# Shaping a Nanobody Against a Pseudomonas Tail Fiber Assembly Protein

A glutamate lies in the middle of a largely helical site on the Pseudomonas tail fiber assembly protein, with leucines and lysines on the turns that follow it. A nanobody binding here meets charged and nonpolar side chains side by side.

Target sequence: GLPTPVNWTADVCPDGYFAARYAGSRTSSGEWVKGAWVDDQALTEQEEADLVRKQLVSEAVLKVAKLLEDAALRIAPLQDAVDIDEATEEEIASLKSWKKYRVALNRIPEQLGYPQTIDWPSVPA

Starting nanobody: EVQLVESGGGLVQAGGSLRLSCAASGSISDAFSVGWYRQAPGKQRVVVASILFDGRTLYSNSVKGRFTISRDNAKNTVYLQMNSLKPEDTAVYYCWLDGLYGPNYWGQGTQVTVSS

Predicted structure:
């Protein structure tokens, strides 16, 4: 199948209906009359799998974003210490560990089992 | 270590309602996500609903509008209110917790059976 875009937000199907057909109409003035999604067709096995995959990707993207945010908070003061030549040996080692962690997080979509099976990198000490 | 115990399952007629509870033996407030999966006979376990660390809720398309997930952090409990139940909702429902930095946990499951 075609690749799914990797830079999307965690948006879900607008009305949340499984295999829904949107049933709406327009007024004579062109104003949209809000309809409802109608679940009147069964999905194929492939279509169900695609929806499950989309939801798993959405959750993985959000978790990666949260972990990247946490890592950035840990990296910033360590990088500052290095930048002003005041880092201890422990801070230098910690910075390297956190940067390796951040690299692994950014490569999660490249993992063979993504998104069904994800090997989450261990958080540095 | 966290243990998750589901309750509230049972037999219900189509159109009816059930409320599932998942009691955790430890804090759920620091989890990345908590939620519910279900597994129908002969099918893979699939996500039903989840609550993320920032309070956002996610629902599968098949339950959106009918099911509501919630949690009570003071009681370390996750709920799934299931309304307008259909025979297709028949499954074992599993509570799930993603610990973010720790391991993930599954409950033992509770059977929900919806008769026509």

All structures and binding effects are computed, not measured, and may be mistaken. Numbering is sequential along each chain and follows no antibody scheme. Every mutation is in the binder, and each design is made from and compared with the reference, the best design so far.

## 1. Y101N

Y101N, in CDR3, is predicted to destabilize the complex severely. The starting tyrosine rests against target L67 and V123 and hydrogen-bonds to target D70. Asparagine is polar but probably too short to span this patch, and the design yields no reliable pose.

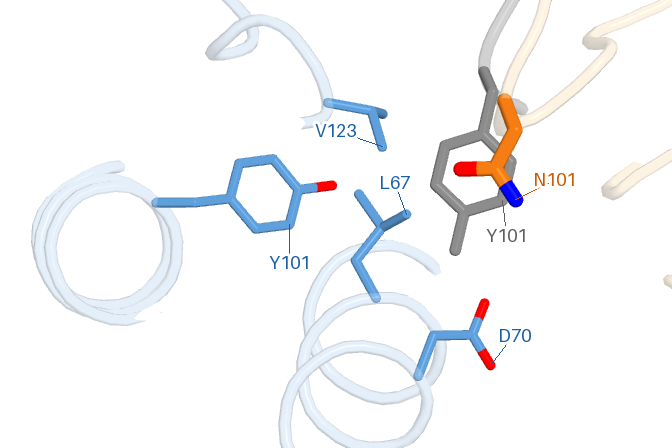
Binder Y101N is shown with the old side chain in gray, the new one in orange, and target L67, D70, V123 and the target's own Y101 in blue. These views use one predicted model apiece and draw its polar contacts as dashes; the text counts only contacts that most of the models share.

## 2. D98N

With D98N in CDR3, predicted affinity rises. The aspartate forms a salt bridge with target K63. Asparagine hydrogen-bonds to that lysine instead, and in a shifted pose the backbone of binder G99 does too. This arrangement apparently outweighs the lost charge pair and some lost packing elsewhere. D98N is carried into the reference.

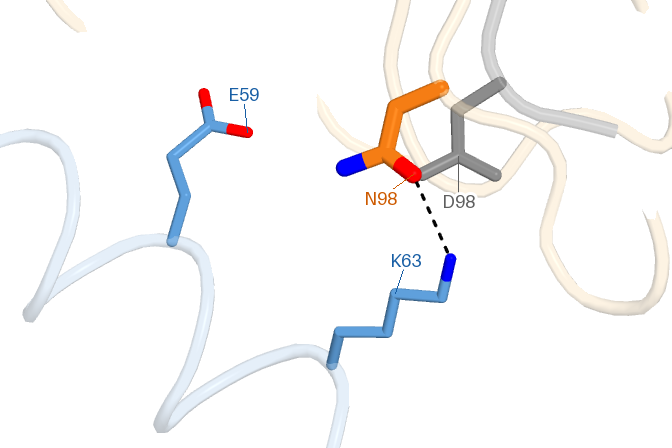
D98N is shown beside target E59 and K63.

## 3. L100F

The CDR3 mutation L100F is expected to give a much weaker binder. Leucine lies against target K66 and L67, whereas the phenylalanine design cannot be placed with confidence. A rigid, larger ring may not fit against the helix here.

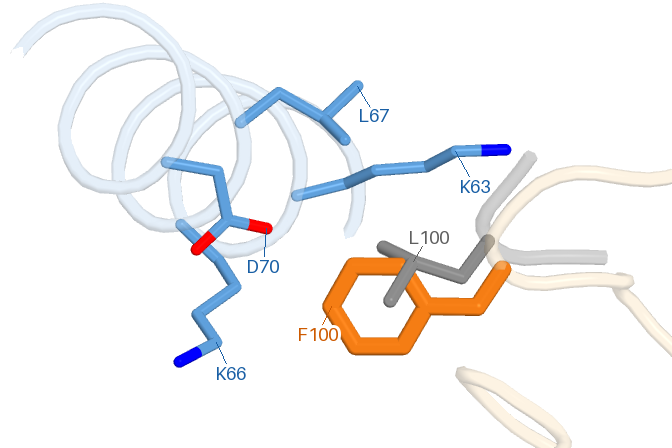
L100F is shown with target K63, K66, L67 and D70.

## 4. R56V and Y101V

Predicted affinity falls sharply when R56V and Y101V are combined. Binder R56, in CDR2, only grazes target L62, while binder Y101 engages target L67, D70 and V123. No dependable pose emerges. Losing the tyrosine is the likelier cause, although this design does not separate the mutations.

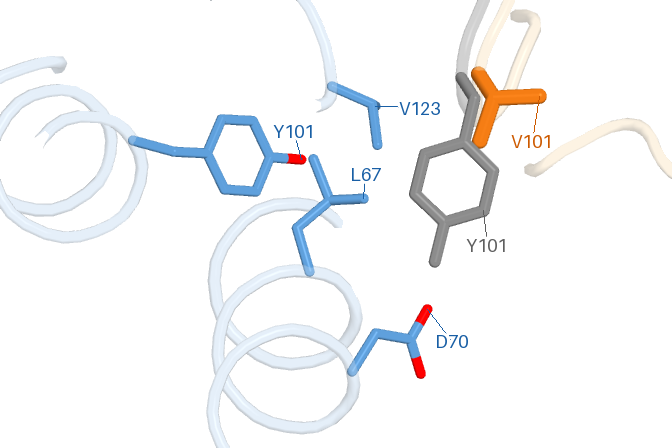
Binder Y101V is shown near target L67, D70 and V123.

## 5. Y101G

Y101G is predicted to destabilize the complex greatly. Glycine offers neither a ring for target L67 and V123 nor a hydroxyl for D70, and the pose is again unresolved. The shared result with asparagine and valine suggests that the missing side chain matters more than added loop flexibility.

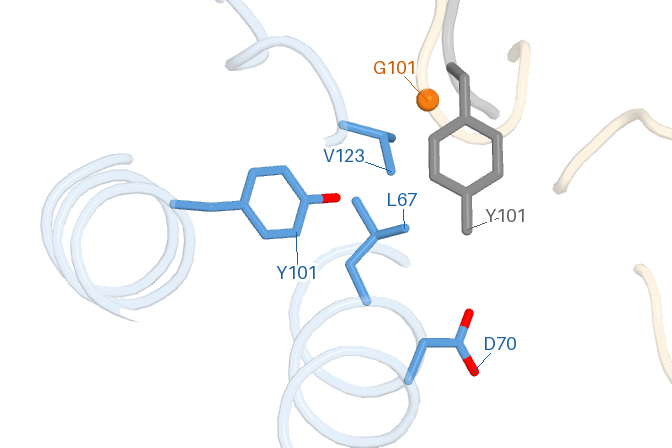
Binder Y101G is shown with target L67, D70 and V123.

## 6. L58I

L58I, in CDR2, leaves predicted affinity essentially unchanged. Although the pose shifts, neither isomer keeps a steady contact with the target, which may explain the indifference to branching. The reference retains leucine.

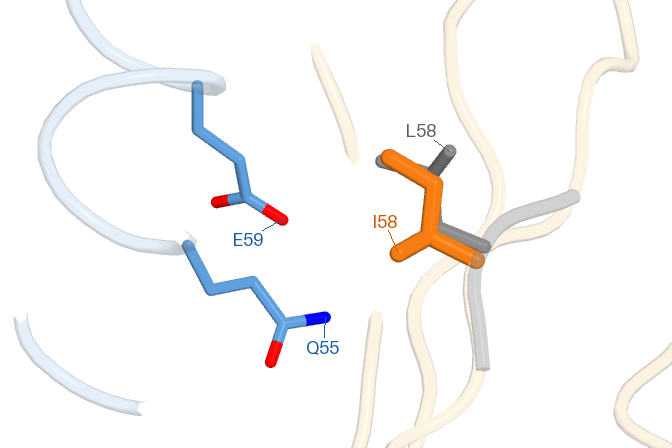
L58I is shown near target Q55 and E59.

## 7. L52Y and F53W

Together, the CDR2 mutations L52Y and F53W are predicted to stabilize the complex. Binder L52 scarcely reaches target E59 and L62, but in a shifted pose tyrosine hydrogen-bonds to the former and leans on the latter. A hydroxyl-bearing ring plausibly suits a carboxylate next to a leucine. At position 53, tryptophan lies against target K66 as phenylalanine does. Their separate contributions are unresolved here, and both mutations enter the reference.

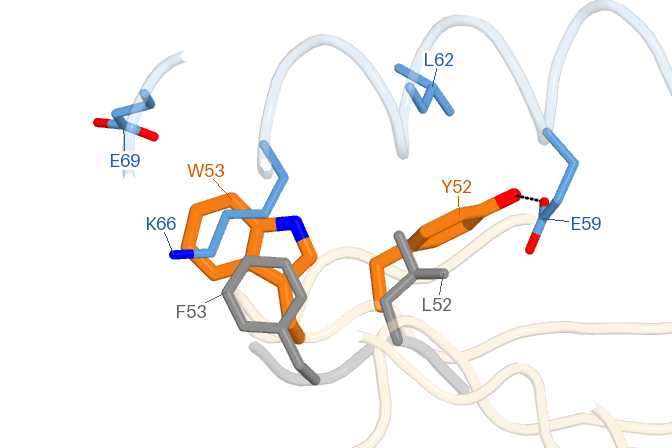
L52Y and F53W are shown with target E59, L62, K66 and E69.

## 8. W53Y and N98D

The design combining W53Y with the reversion N98D is expected to be a weaker binder. Tyrosine preserves the contact with target K66. Binder N98, which now hydrogen-bonds to target E59 and K63, gives way to an aspartate that forms a salt bridge with K63, and binder S33 loses its hydrogen bond to E59. A negative charge near that glutamate may be unfavorable, consistent with design 2, but W53Y could also contribute.

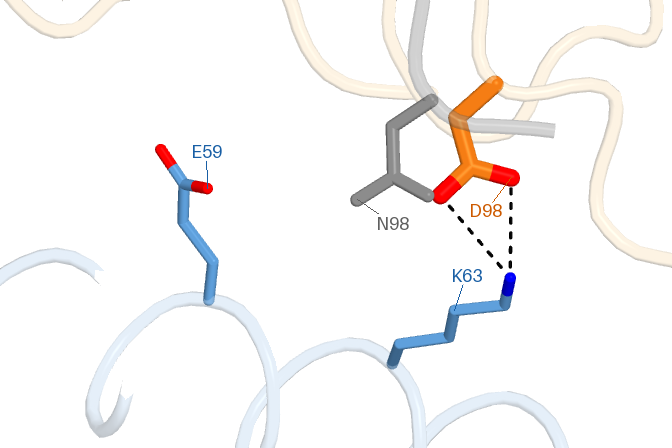
N98D is shown beside target E59 and K63.

## 9. S33R and Y52F

With S33R in CDR1 and Y52F in CDR2, predicted affinity falls steeply. Arginine forms a salt bridge with target E59, and phenylalanine still touches target L62. However, the hydrogen bonds to E59 from binder S33, Y52 and N98 disappear as the pose shifts. The salt bridge and a new bond from binder Y37 seem to be poor compensation, though neither mutation can be blamed alone.

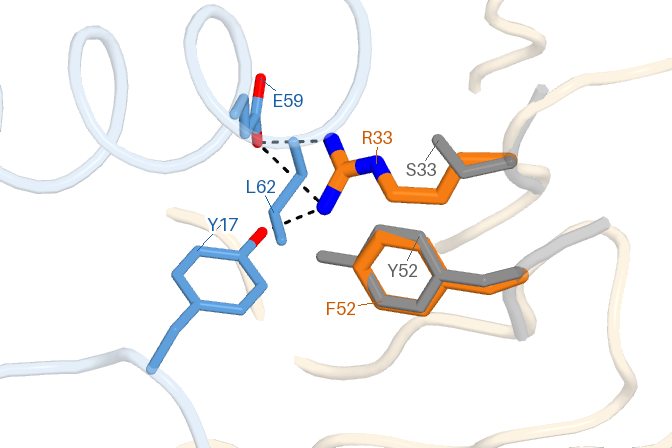
S33R and Y52F are shown with target Y17, E59 and L62.

## 10. Y52I

Y52I is predicted to destabilize the complex. Isoleucine cannot reproduce the tyrosine's hydrogen bond to target E59 and only brushes target L62. The position appears to need both reach and a polar tip.

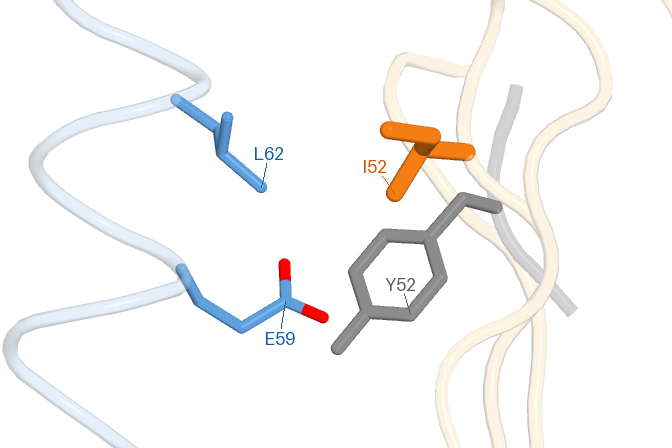
Y52I is shown beside target E59 and L62.

## 11. N104S

Predicted affinity rises with N104S in CDR3. Asparagine makes only marginal contact with target K63, and serine has no persistent partner on the target, so the local contacts do not explain the gain. The effect may be indirect, since the shifted pose brings binder W96 against target E59. This design becomes the reference.

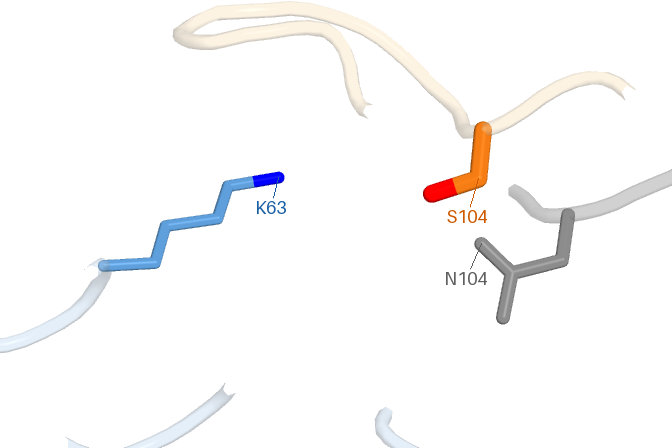
N104S is shown near target K63.

## 12. F32W

F32W, in CDR1, is expected to make a far weaker binder. Phenylalanine sits among target E59, L62, K63 and K66, while tryptophan touches only L62 and K63, in a different pose. The larger ring probably cannot settle between these helical turns.

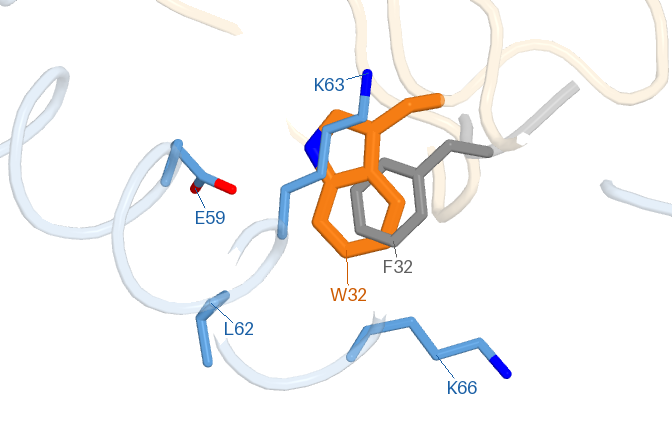
F32W is shown with target E59, L62, K63 and K66.

## 13. Y52W

Y52W is predicted to destabilize the complex strongly. Tryptophan still contacts target E59 and L62 but lacks the tyrosine's hydrogen bond to E59. In the shifted pose, binder F32 leaves target E59 and binder Q44 leaves target E48. The extra bulk may disturb the surrounding fit more than new polar contacts from binder Y37 and K43 can repair.

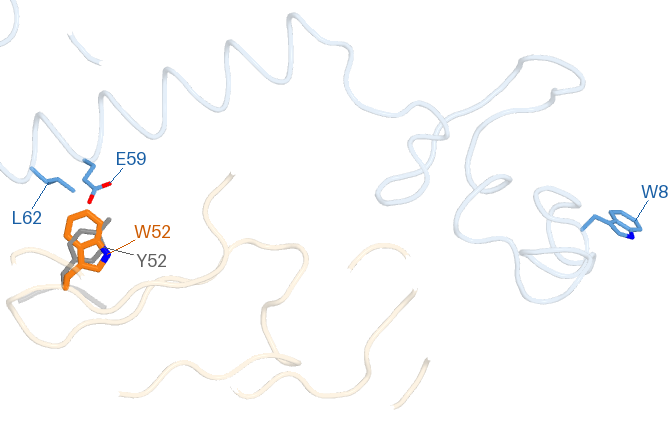
Y52W is shown with target W8, E59 and L62.

## 14. Y101M

Predicted affinity falls with Y101M. Methionine keeps the contact with target V123 but loses both L67 and the hydrogen bond to D70. A long nonpolar side chain apparently does only part of the tyrosine's work.

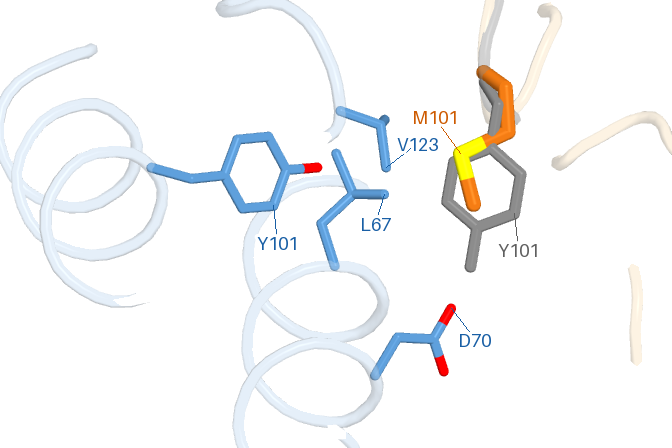
Binder Y101M is shown near target L67, D70 and V123.

## 15. Y52L

The reversion Y52L is expected to yield a weaker binder. Leucine forfeits the hydrogen bond to target E59 and hardly reaches L62, while binder F32 and W96 also lose contact with E59. Because binder W53 stays in place, this design isolates a predicted benefit of tyrosine at position 52.

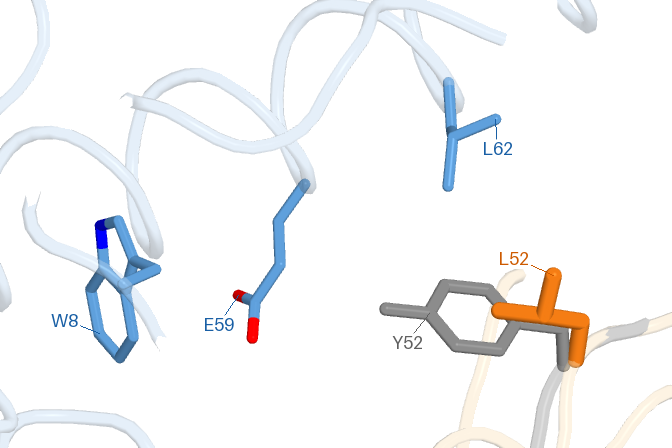
Y52L is shown beside target W8, E59 and L62.

## 16. Y52I

Y52I, now in the reference carrying S104, is again predicted to destabilize the complex. The hydrogen bond to target E59 vanishes and contact with L62 becomes slight, while binder Q44 and W96 lose target E48 and E59, respectively. Short aliphatic side chains seem unable to replace this tyrosine.

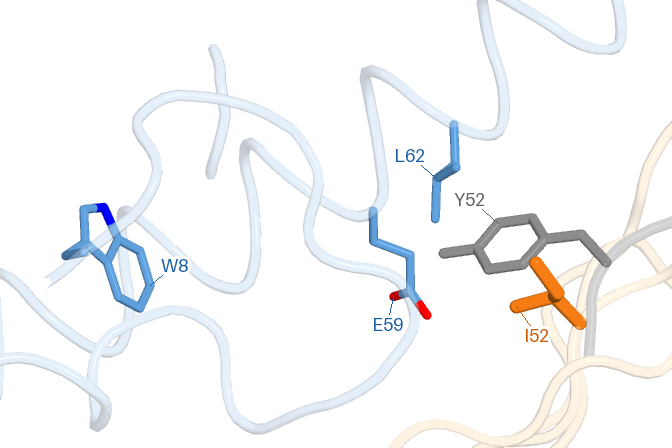
Y52I is shown with target W8, E59 and L62.

## The resulting nanobody and the target's preferences

Design 11 is the best overall. It carries L52Y, F53W, D98N and N104S, and is expected to be a much stronger binder than the starting nanobody, with a confidently modelled interface.

Final sequence: EVQLVESGGGLVQAGGSLRLSCAASGSISDAFSVGWYRQAPGKQRVVVASIYWDGRTLYSNSVKGRFTISRDNAKNTVYLQMNSLKPEDTAVYYCWLNGLYGPSYWGQGTQVTVSS

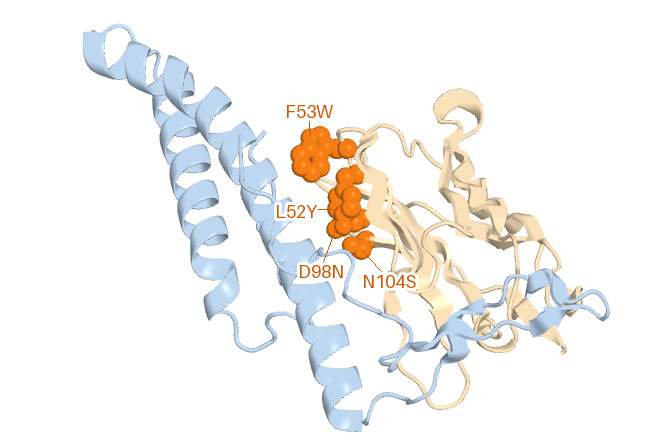
The final complex is shown with the target in pale blue, the binder in pale orange, and side chains that differ from the start as orange spheres.

The predictions favor neutral hydrogen-bond donors around target E59 and K63. Binder S33, Y52 and N98 bond to the glutamate, while N98 and the G99 backbone accept bonds from the lysine. At position 52, tyrosine is preferred to leucine, isoleucine and tryptophan, probably because it places a hydroxyl on target E59 while covering L62.

Around this polar center, the predictions favor nonpolar side chains of fitting size: phenylalanine at binder position 32, leucine at 100, and tyrosine at 101, whose ring meets target L67 and V123 as its hydroxyl reaches D70. Binder W53 covers target K66, although its own benefit is never isolated, and serine is preferred to asparagine at 104 for no clear local reason. Binder W96 adds contact with target E59, and framework K43, Q44 and V47 extend the interface over target E48, V52 and Q55, but these positions are untested.

The changes to avoid, by these predictions, are added bulk at binder positions 32, 52 and 100, and loss of the tyrosine at 52 or 101. Charge pairing also deserves caution, since designs with D98 or R33 form salt bridges yet are predicted to bind more weakly than their counterparts with neutral residues there.